Side-chain changes in a minibinder against a CENP-V/GFA domain-containing protein

The target was a CENP-V/GFA domain-containing protein from Gammaproteobacteria.

Target sequence: MRYIGSCHCQKIKFACEFELKQPTICNCSYCTKRHTILHIVDEIKIYEGKKDLTSYTFNKMKGVHHFCKHCGIFIYSIPPEPIYPYAISLCTLDKCDWEHLPLFHFEGRSL

Starting binder sequence: QSILERVQRLIRRIERLIRRASPRKRRKFQRILFKTKVLEHAVQQGLRRKYAERVVRRFQREVEEVIAQ

Predicted complex (target, then binder):
Amino acid sequence: MRYIGSCHCQKIKFACEFELKQPTICNCSYCTKRHTILHIVDEIKIYEGKKDLTSYTFNKMKGVHHFCKHCGIFIYSIPPEPIYPYAISLCTLDKCDWEHLPLFHFEGRSL
Amino acid sequence: QSILERVQRLIRRIERLIRRASPRKRRKFQRILFKTKVLEHAVQQGLRRKYAERVVRRFQREVEEVIAQ
Repeated sequence: MRYIGSCHCQKIKFACEFELKQPTICNCSYCTKRHTILHIVDEIKIYEGKKDLTSYTFNKMKGVHHFCKHCGIFIYSIPPEPIYPYAISLCTLDKCDWEHLPLFHFEGRSL
Repeated sequence: QSILERVQRLIRRIERLIRRASPRKRRKFQRILFKTKVLEHAVQQGLRRKYAERVVRRFQREVEEVIAQ
């Protein structure tokens, strides 16, 4: 299914296509402070506001987290290694029915 | 056999190796185990089979490299 998403200030608009299967909460040190609902996707297309994205990395520049530099909303991340292509915030998607699915709790801190 | 089953077998193999490893090898196996659990999660979220197959083969090679050290 094709989804459209945006940050809060609407400067960033993006699209992705995936089957919604397993909305995810991660408990690693970054995710516990950022708090969002994640899903893996094969691709993401930023069609407005690419220049308004900024990034954050930690643990020797391995994973990259992209968010709006104006309103701070997290959009997507690239993992530290090419285990999967992207993870997105389901909370930024229009008409995404993830709330009716069980949440998967990923143990990011205990690995 | 499904790709999910292949990934889960690799996880169990690495867990067995960790129990008998030296402290140096144990740390290396633990890093591969973490990555393999991330792959399991990705497969459960619909990561394409061909993509996942390439990644599991890479992790299998990394395990063999640690064993050979």

Every structure and binding effect described here was computed rather than measured.

The first variant changed Q to R at position 44 and R to K at position 48, and was predicted to hold the target more tightly than the starting binder. Position 44, in the binder's second helix, only grazed target K21 and Q22 with either residue. In the following loop, K48 still rested against target D42 but lacked the salt bridge that R48 had made. These contacts did not explain the gain. The variant became the current lead.

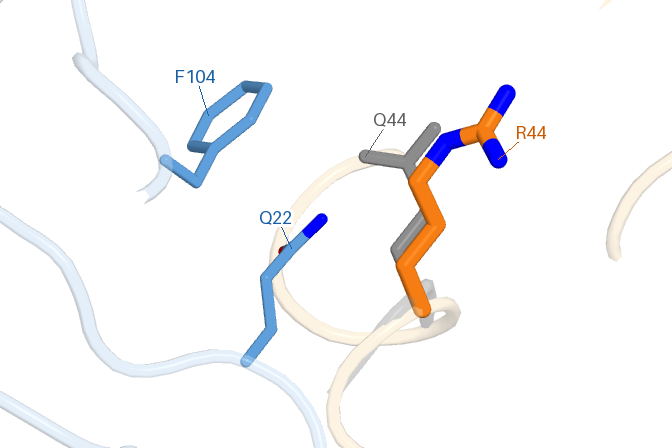
Q to R at position 44 near target Q22 and F104, with the old side chain in gray, the new one in orange and target residues in blue. Throughout, dashed lines are the polar contacts of just the one model drawn; some don't hold up in repeat predictions, and the text doesn't count them.

Against the current lead, R to G at position 44 with V to I at position 55 was predicted to give a poorer binder. V55, in the third helix, had sat against target I83, whereas the larger isoleucine only brushed P82 and I83. Glycine lost a faint contact with target Q22 and also tends to destabilize helices. Either effect could have contributed, and neither change was kept.

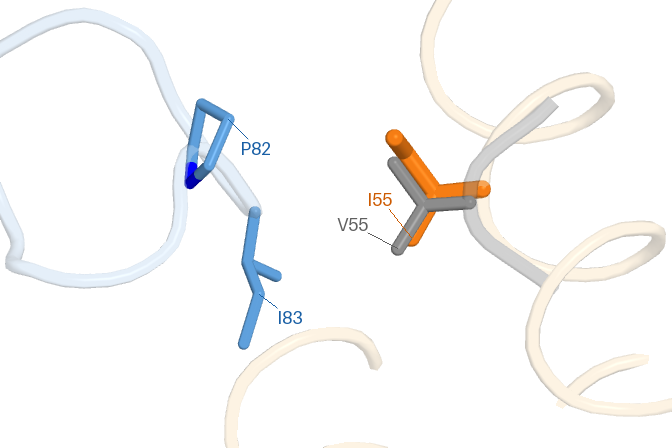
V to I at position 55, with target P82 and I83.

Once F to R at position 34 and E to R at position 62 were made, the modelled interaction was strengthened. Binder E62, in the third helix, had placed a negative charge near target E81, and arginine turned that repulsion into a salt bridge. Nearby, binder R58 gained a hydrogen bond to the target's P82 backbone. In the second helix, R34 touched the target more lightly than F34 had, although binder V38 now reached target L111. The charge reversal was the likelier source of the gain, but it was not tested alone. Both changes were carried forward.

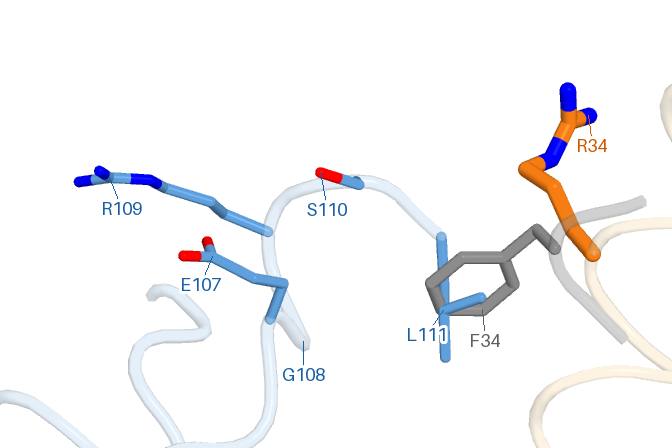
F to R at position 34, with target residues E107 through L111.

Our model suggested that R to I at position 58, F to Y at position 59 and R to K at position 62 together severely hindered recognition. The variant could not be placed reliably on the target. In the current lead, both arginines paired with target E81, and F59 lay against E81 and I83. Removing one positive charge and reshaping its neighbors may have disrupted this patch. The changes were discarded.

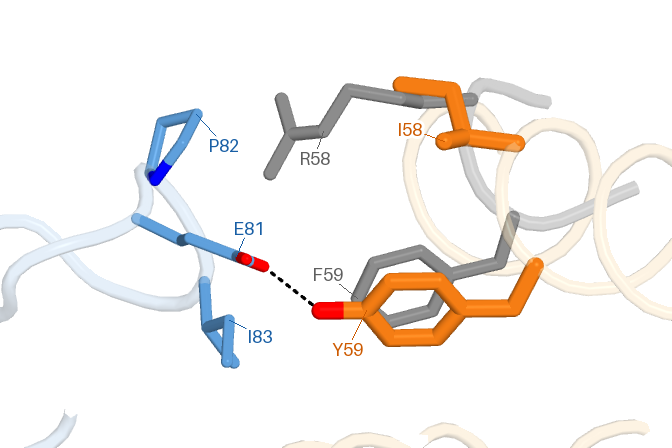
F to Y at position 59 and R to I at position 58, with target E81, P82 and I83.

With K to E at position 35 and K to F at position 48, the target was expected to be held far more weakly. K35, in the second helix, had formed a salt bridge with target E81 and leaned on I83. Glutamate, which would repel E81, lay against L111 instead. F48 left target D42 for I83 and Y84, and binder H41 lost its hydrogen bond to target Q22. Losing positive charge beside acidic residues plausibly shifted the binder, and the variant was dropped.

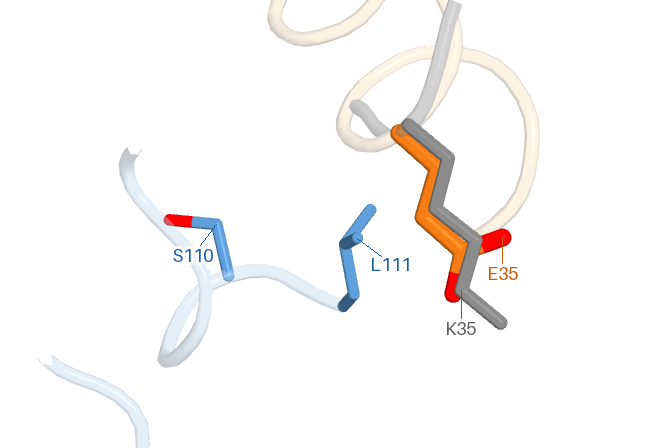
K to E at position 35, with target S110 and L111 and the old binder laid onto the new pose.

Compared with the current lead, R to Y at position 34 with R to F at position 58 gave a much poorer binder in the prediction. Y34 made fuller contact than arginine, lying against target F106, S110 and L111 and hydrogen bonding to the E107 backbone. F58, however, could make neither the salt bridge to target E81 nor the hydrogen bond to P82. The loss at position 58 may have outweighed anything gained at position 34. Neither change was retained.

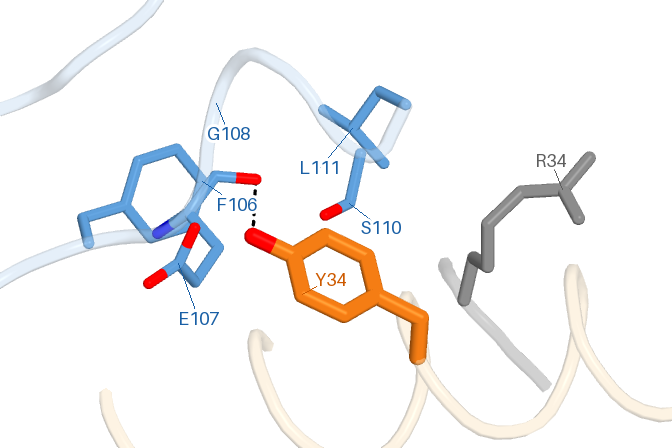
R to Y at position 34, with target F106, E107, G108, S110 and L111.

After Q to I at position 45, the computed interaction was badly undermined. The amide of Q45, in the second helix, had hydrogen bonded to target T24 and to the backbone of Q22 and I40. Isoleucine still touched Q22 and I40 but had no polar group to offer them. Because this change came alone, it gave good grounds to infer that the site favored hydrogen bonding over nonpolar contact. Glutamine stayed.

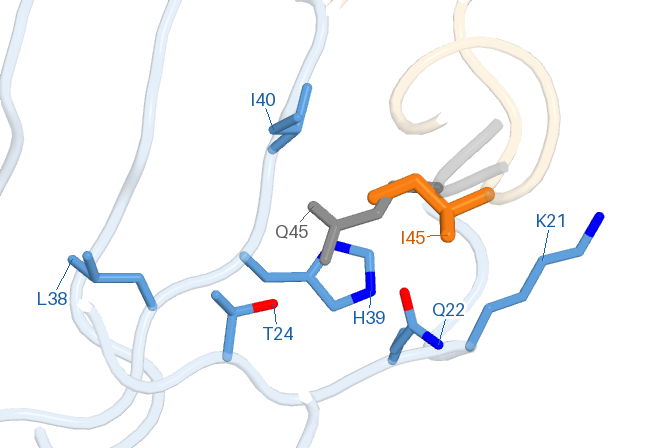
Q to I at position 45, with target K21, Q22, T24, H39 and I40.

The model indicated that K to P at position 35, V to A at position 38 and R to L at position 62 greatly impaired recognition. No dependable binding arrangement emerged. K35 and R62 had both paired with target E81, while V38, in the second helix, had nestled among target I83, Y84, F106 and L111. Alanine would fill less of that hydrophobic space, and proline could distort the helix. The causes could not be separated, and all three changes were rejected.

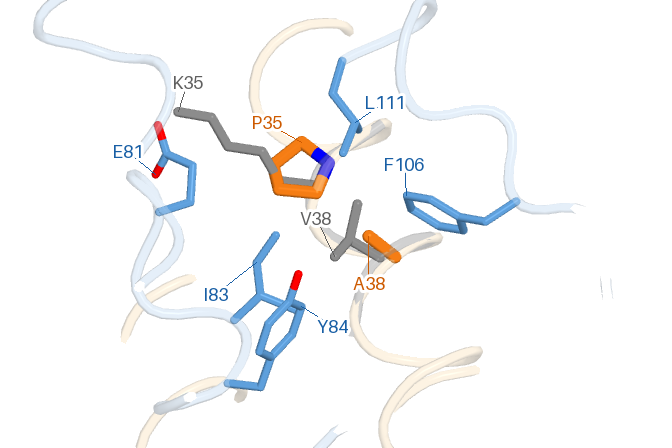
V to A at position 38 and K to P at position 35, with target E81, I83, Y84, F106 and L111.

A variant with Q to R at position 45 and K to Y at position 48 was predicted to grip the target far more weakly. Its position on the target was uncertain, so new contacts could not be read. Arginine is longer than glutamine and may not have fitted between target Q22, H39 and I40, while tyrosine removed the positive charge beside target D42. The current lead stood.

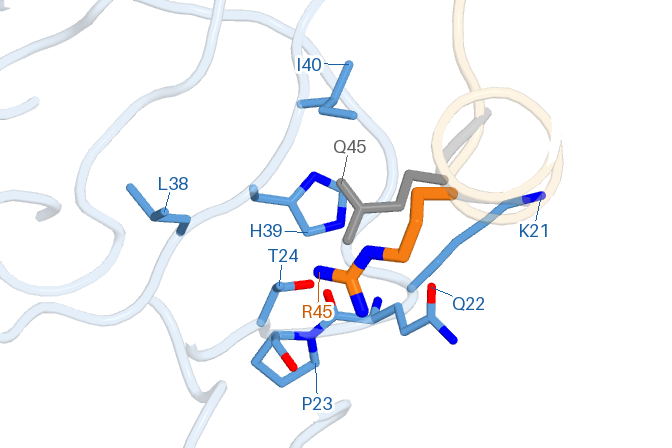
Q to R at position 45, with target Q22, T24, H39 and I40 and the variant laid onto the earlier design's pose.

Relative to the current lead, L to I at position 47 was predicted to make a better binder. In the loop, leucine had rested on target Y84, whereas isoleucine lightly touched I40, D42, I83, Y84 and P85. Binder Q45 gained a hydrogen bond to target H39 but lost the one to T24, and binder H41 lost its bond to target Q22. The contacts gave no clear explanation, though a side chain that branches next to the backbone may have seated the loop better. This variant became the current lead.

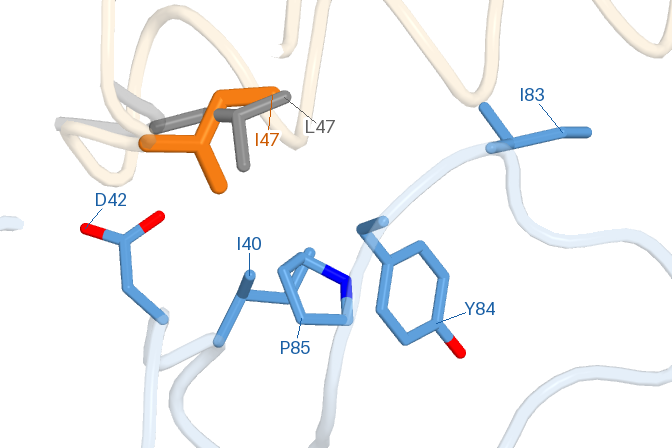
L to I at position 47, with target I40, D42, I83, Y84 and P85.

Once V to A at position 38, Q to Y at position 45 and I to R at position 47 were introduced, the predicted interaction was severely weakened. The model found no convincing placement for the binder. The changes shrank the side chain facing target Y84 and F106, replaced the amide beside H39 with a bulky ring, and put a long charged residue in the loop. Any of these could have been responsible, and none was kept.

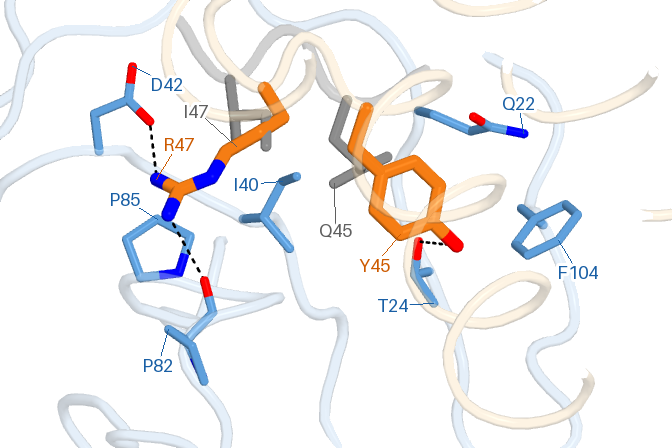
Q to Y at position 45 and I to R at position 47, with target Q22, T24, I40, D42, P82, P85 and F104.

Our model suggested that T to V at position 36, Q to N at position 45 and Y to F at position 51 enhanced recognition. The shorter amide of N45 hydrogen bonded to target H39 and to both the backbone and side chain of Q22. Binder H41 gained a hydrogen bond to target T24, and binder A42 settled against target I40. In the third helix, F51 gave up the tyrosine's hydrogen bond to the target's P82 backbone and lay against I83, Y84 and P85. Position 36 made no lasting target contact with either residue. The credit could not be divided, and all three changes entered the current lead.

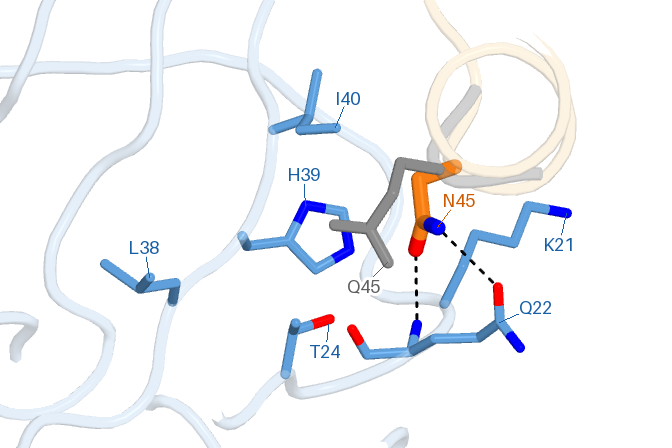
Q to N at position 45, with target K21, Q22, T24, H39 and I40.

With a return from I to L at position 47, the target was expected to be held more weakly. Leucine pressed more firmly on target Y84 and P85, but binder N45 lost its hydrogen bond to target H39, and binder H41 and A42 lost contact with target Q22 and I40, respectively. Position 47 therefore seemed to matter partly through how it placed the preceding helix. Isoleucine was retained.

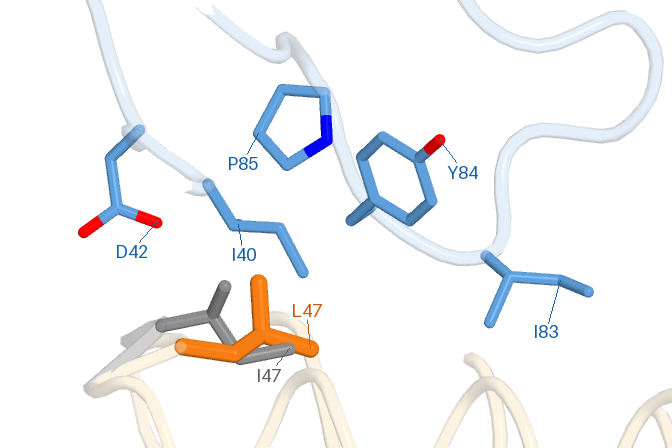
I to L at position 47, with target I40, D42, I83, Y84 and P85.

Against the current lead, I to Y at position 47 was predicted to leave a far poorer binder. The ring lay on target I83, Y84 and P85, yet binder K48 lost its backbone hydrogen bond to target D42, and H41 and A42 again lost their contacts with target Q22 and I40. The extra bulk probably nudged the loop and helix out of position. The change was set aside.

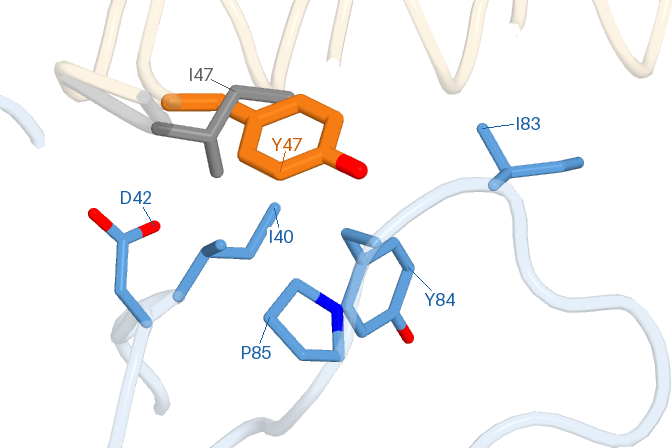
I to Y at position 47, with target I40, D42, I83, Y84 and P85.

When H to Y at position 41 was combined with I to N at position 47, the modelled interaction was undermined. Y41, in the second helix, kept the histidine's hydrogen bond to target T24 and its contacts with F104 and F106. N47 bonded to the target's I83 backbone and rested on Y84, but binder N45 lost its hold on target H39. The new polar contact apparently did not make up for the rearrangement, and neither change went forward.

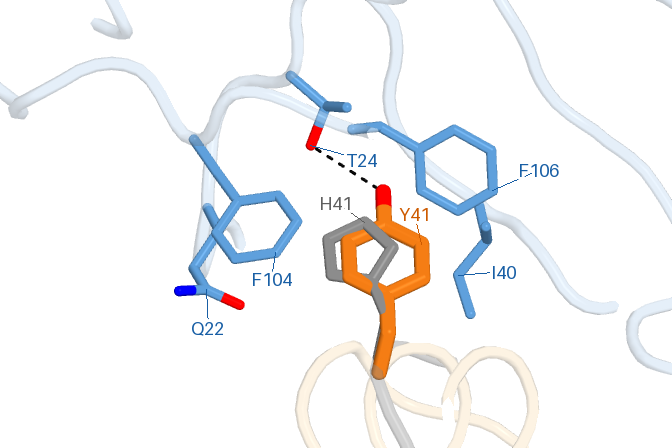
H to Y at position 41, with target Q22, T24, I40, F104 and F106.

The model indicated that R to Q at position 34 with I to V at position 47 left recognition about the same. R34 had by now formed a hydrogen bond to the target's S110 backbone, whereas glutamine only skimmed S110 and L111. V47 rested on target P85, and although binder A42 lost contact with target I40, the hydrogen bonds of N45 survived. Valine branches like isoleucine and may have been tolerated for that reason. The current lead was unchanged.

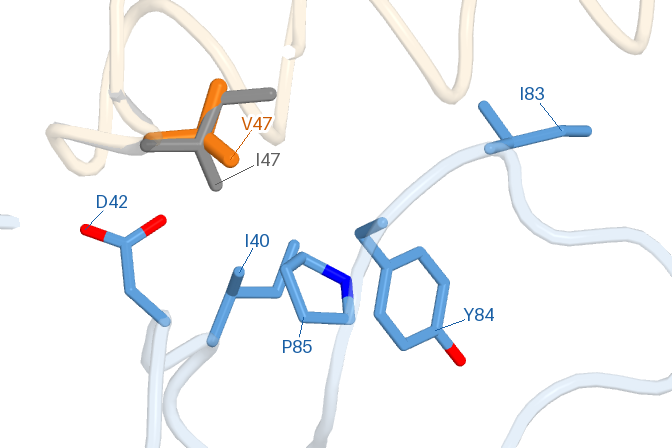
I to V at position 47, with target I40, D42, I83, Y84 and P85.

With L to M at position 39 and N to V at position 45, the predicted hold on the target was far weaker. In the second helix, methionine met target I83 as leucine had. V45 touched target Q22, H39 and I40 without the asparagine's hydrogen bonds, and binder H41 lost contact with target F106. The earlier result with isoleucine made position 45 the likelier cause. The variant was not adopted.

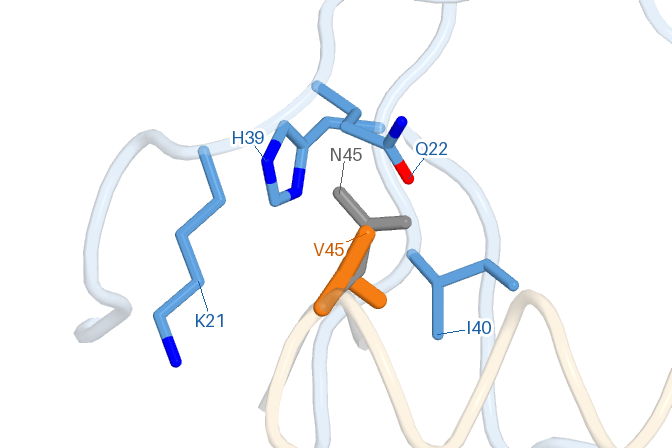
N to V at position 45, with target K21, Q22, H39 and I40.

Measured against the current lead in the model, K to P at position 35 with F to Y at position 51 gave a much poorer binder. Proline still touched target I83 but lost the salt bridge to E81 and probably strained the second helix. Y51 regained the hydrogen bond to the target's P82 backbone while losing contact with I83. Since earlier leads had carried Y51, proline was the more plausible cause. Both changes were dropped.

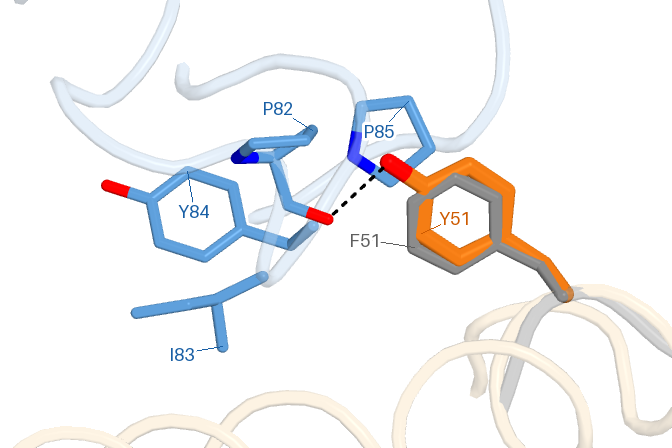
F to Y at position 51, with target P82, I83, Y84 and P85.

The best design overall was the lead that introduced V36, N45 and F51, and it also carried R34, R44, I47, K48 and R62 from earlier variants. It was predicted to bind far better than the starting binder, with a confidently modelled interface.

Final binder sequence: QSILERVQRLIRRIERLIRRASPRKRRKFQRILRKVKVLEHAVRNGIKRKFAERVVRRFQRRVEEVIAQ

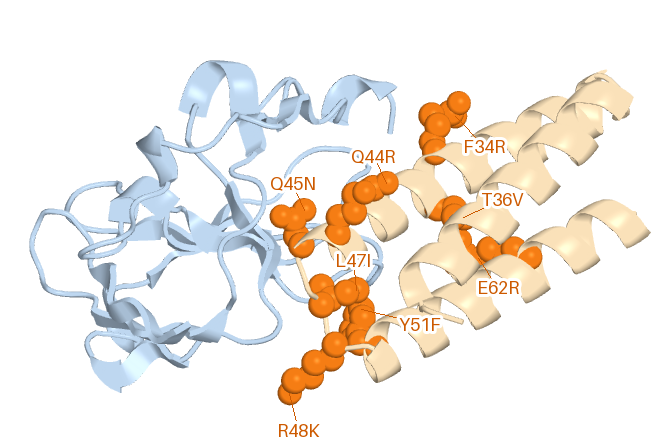
The whole final complex, with the target in pale blue, the binder in pale orange and side chains that differ from the start as orange spheres.

The predictions favored positive charge around target E81, supplied by binder K35, R58 and R62. Every variant that removed one of these charges fared much worse, although always alongside other changes. They also favored hydrophobic cover for target I83, provided by binder V38, L39, F51, V55 and F59, with V38 extending to target Y84, F106 and L111, and F51 to Y84 and P85.

Beside target Q22 and H39, the predictions favored an amide at binder position 45, asparagine in the best design, with H41 bonding to target T24 and lying against F104 and F106. In the loop, they favored a compact residue branched next to the backbone at position 47, isoleucine or possibly valine, and K48 beside target D42. Position 34 appeared more tolerant. The choices they argued against were nonpolar or bulky residues at position 45, tyrosine at position 47 and, less certainly, acidic residues near target E81, proline at position 35, alanine at position 38 and aromatic rings at position 48.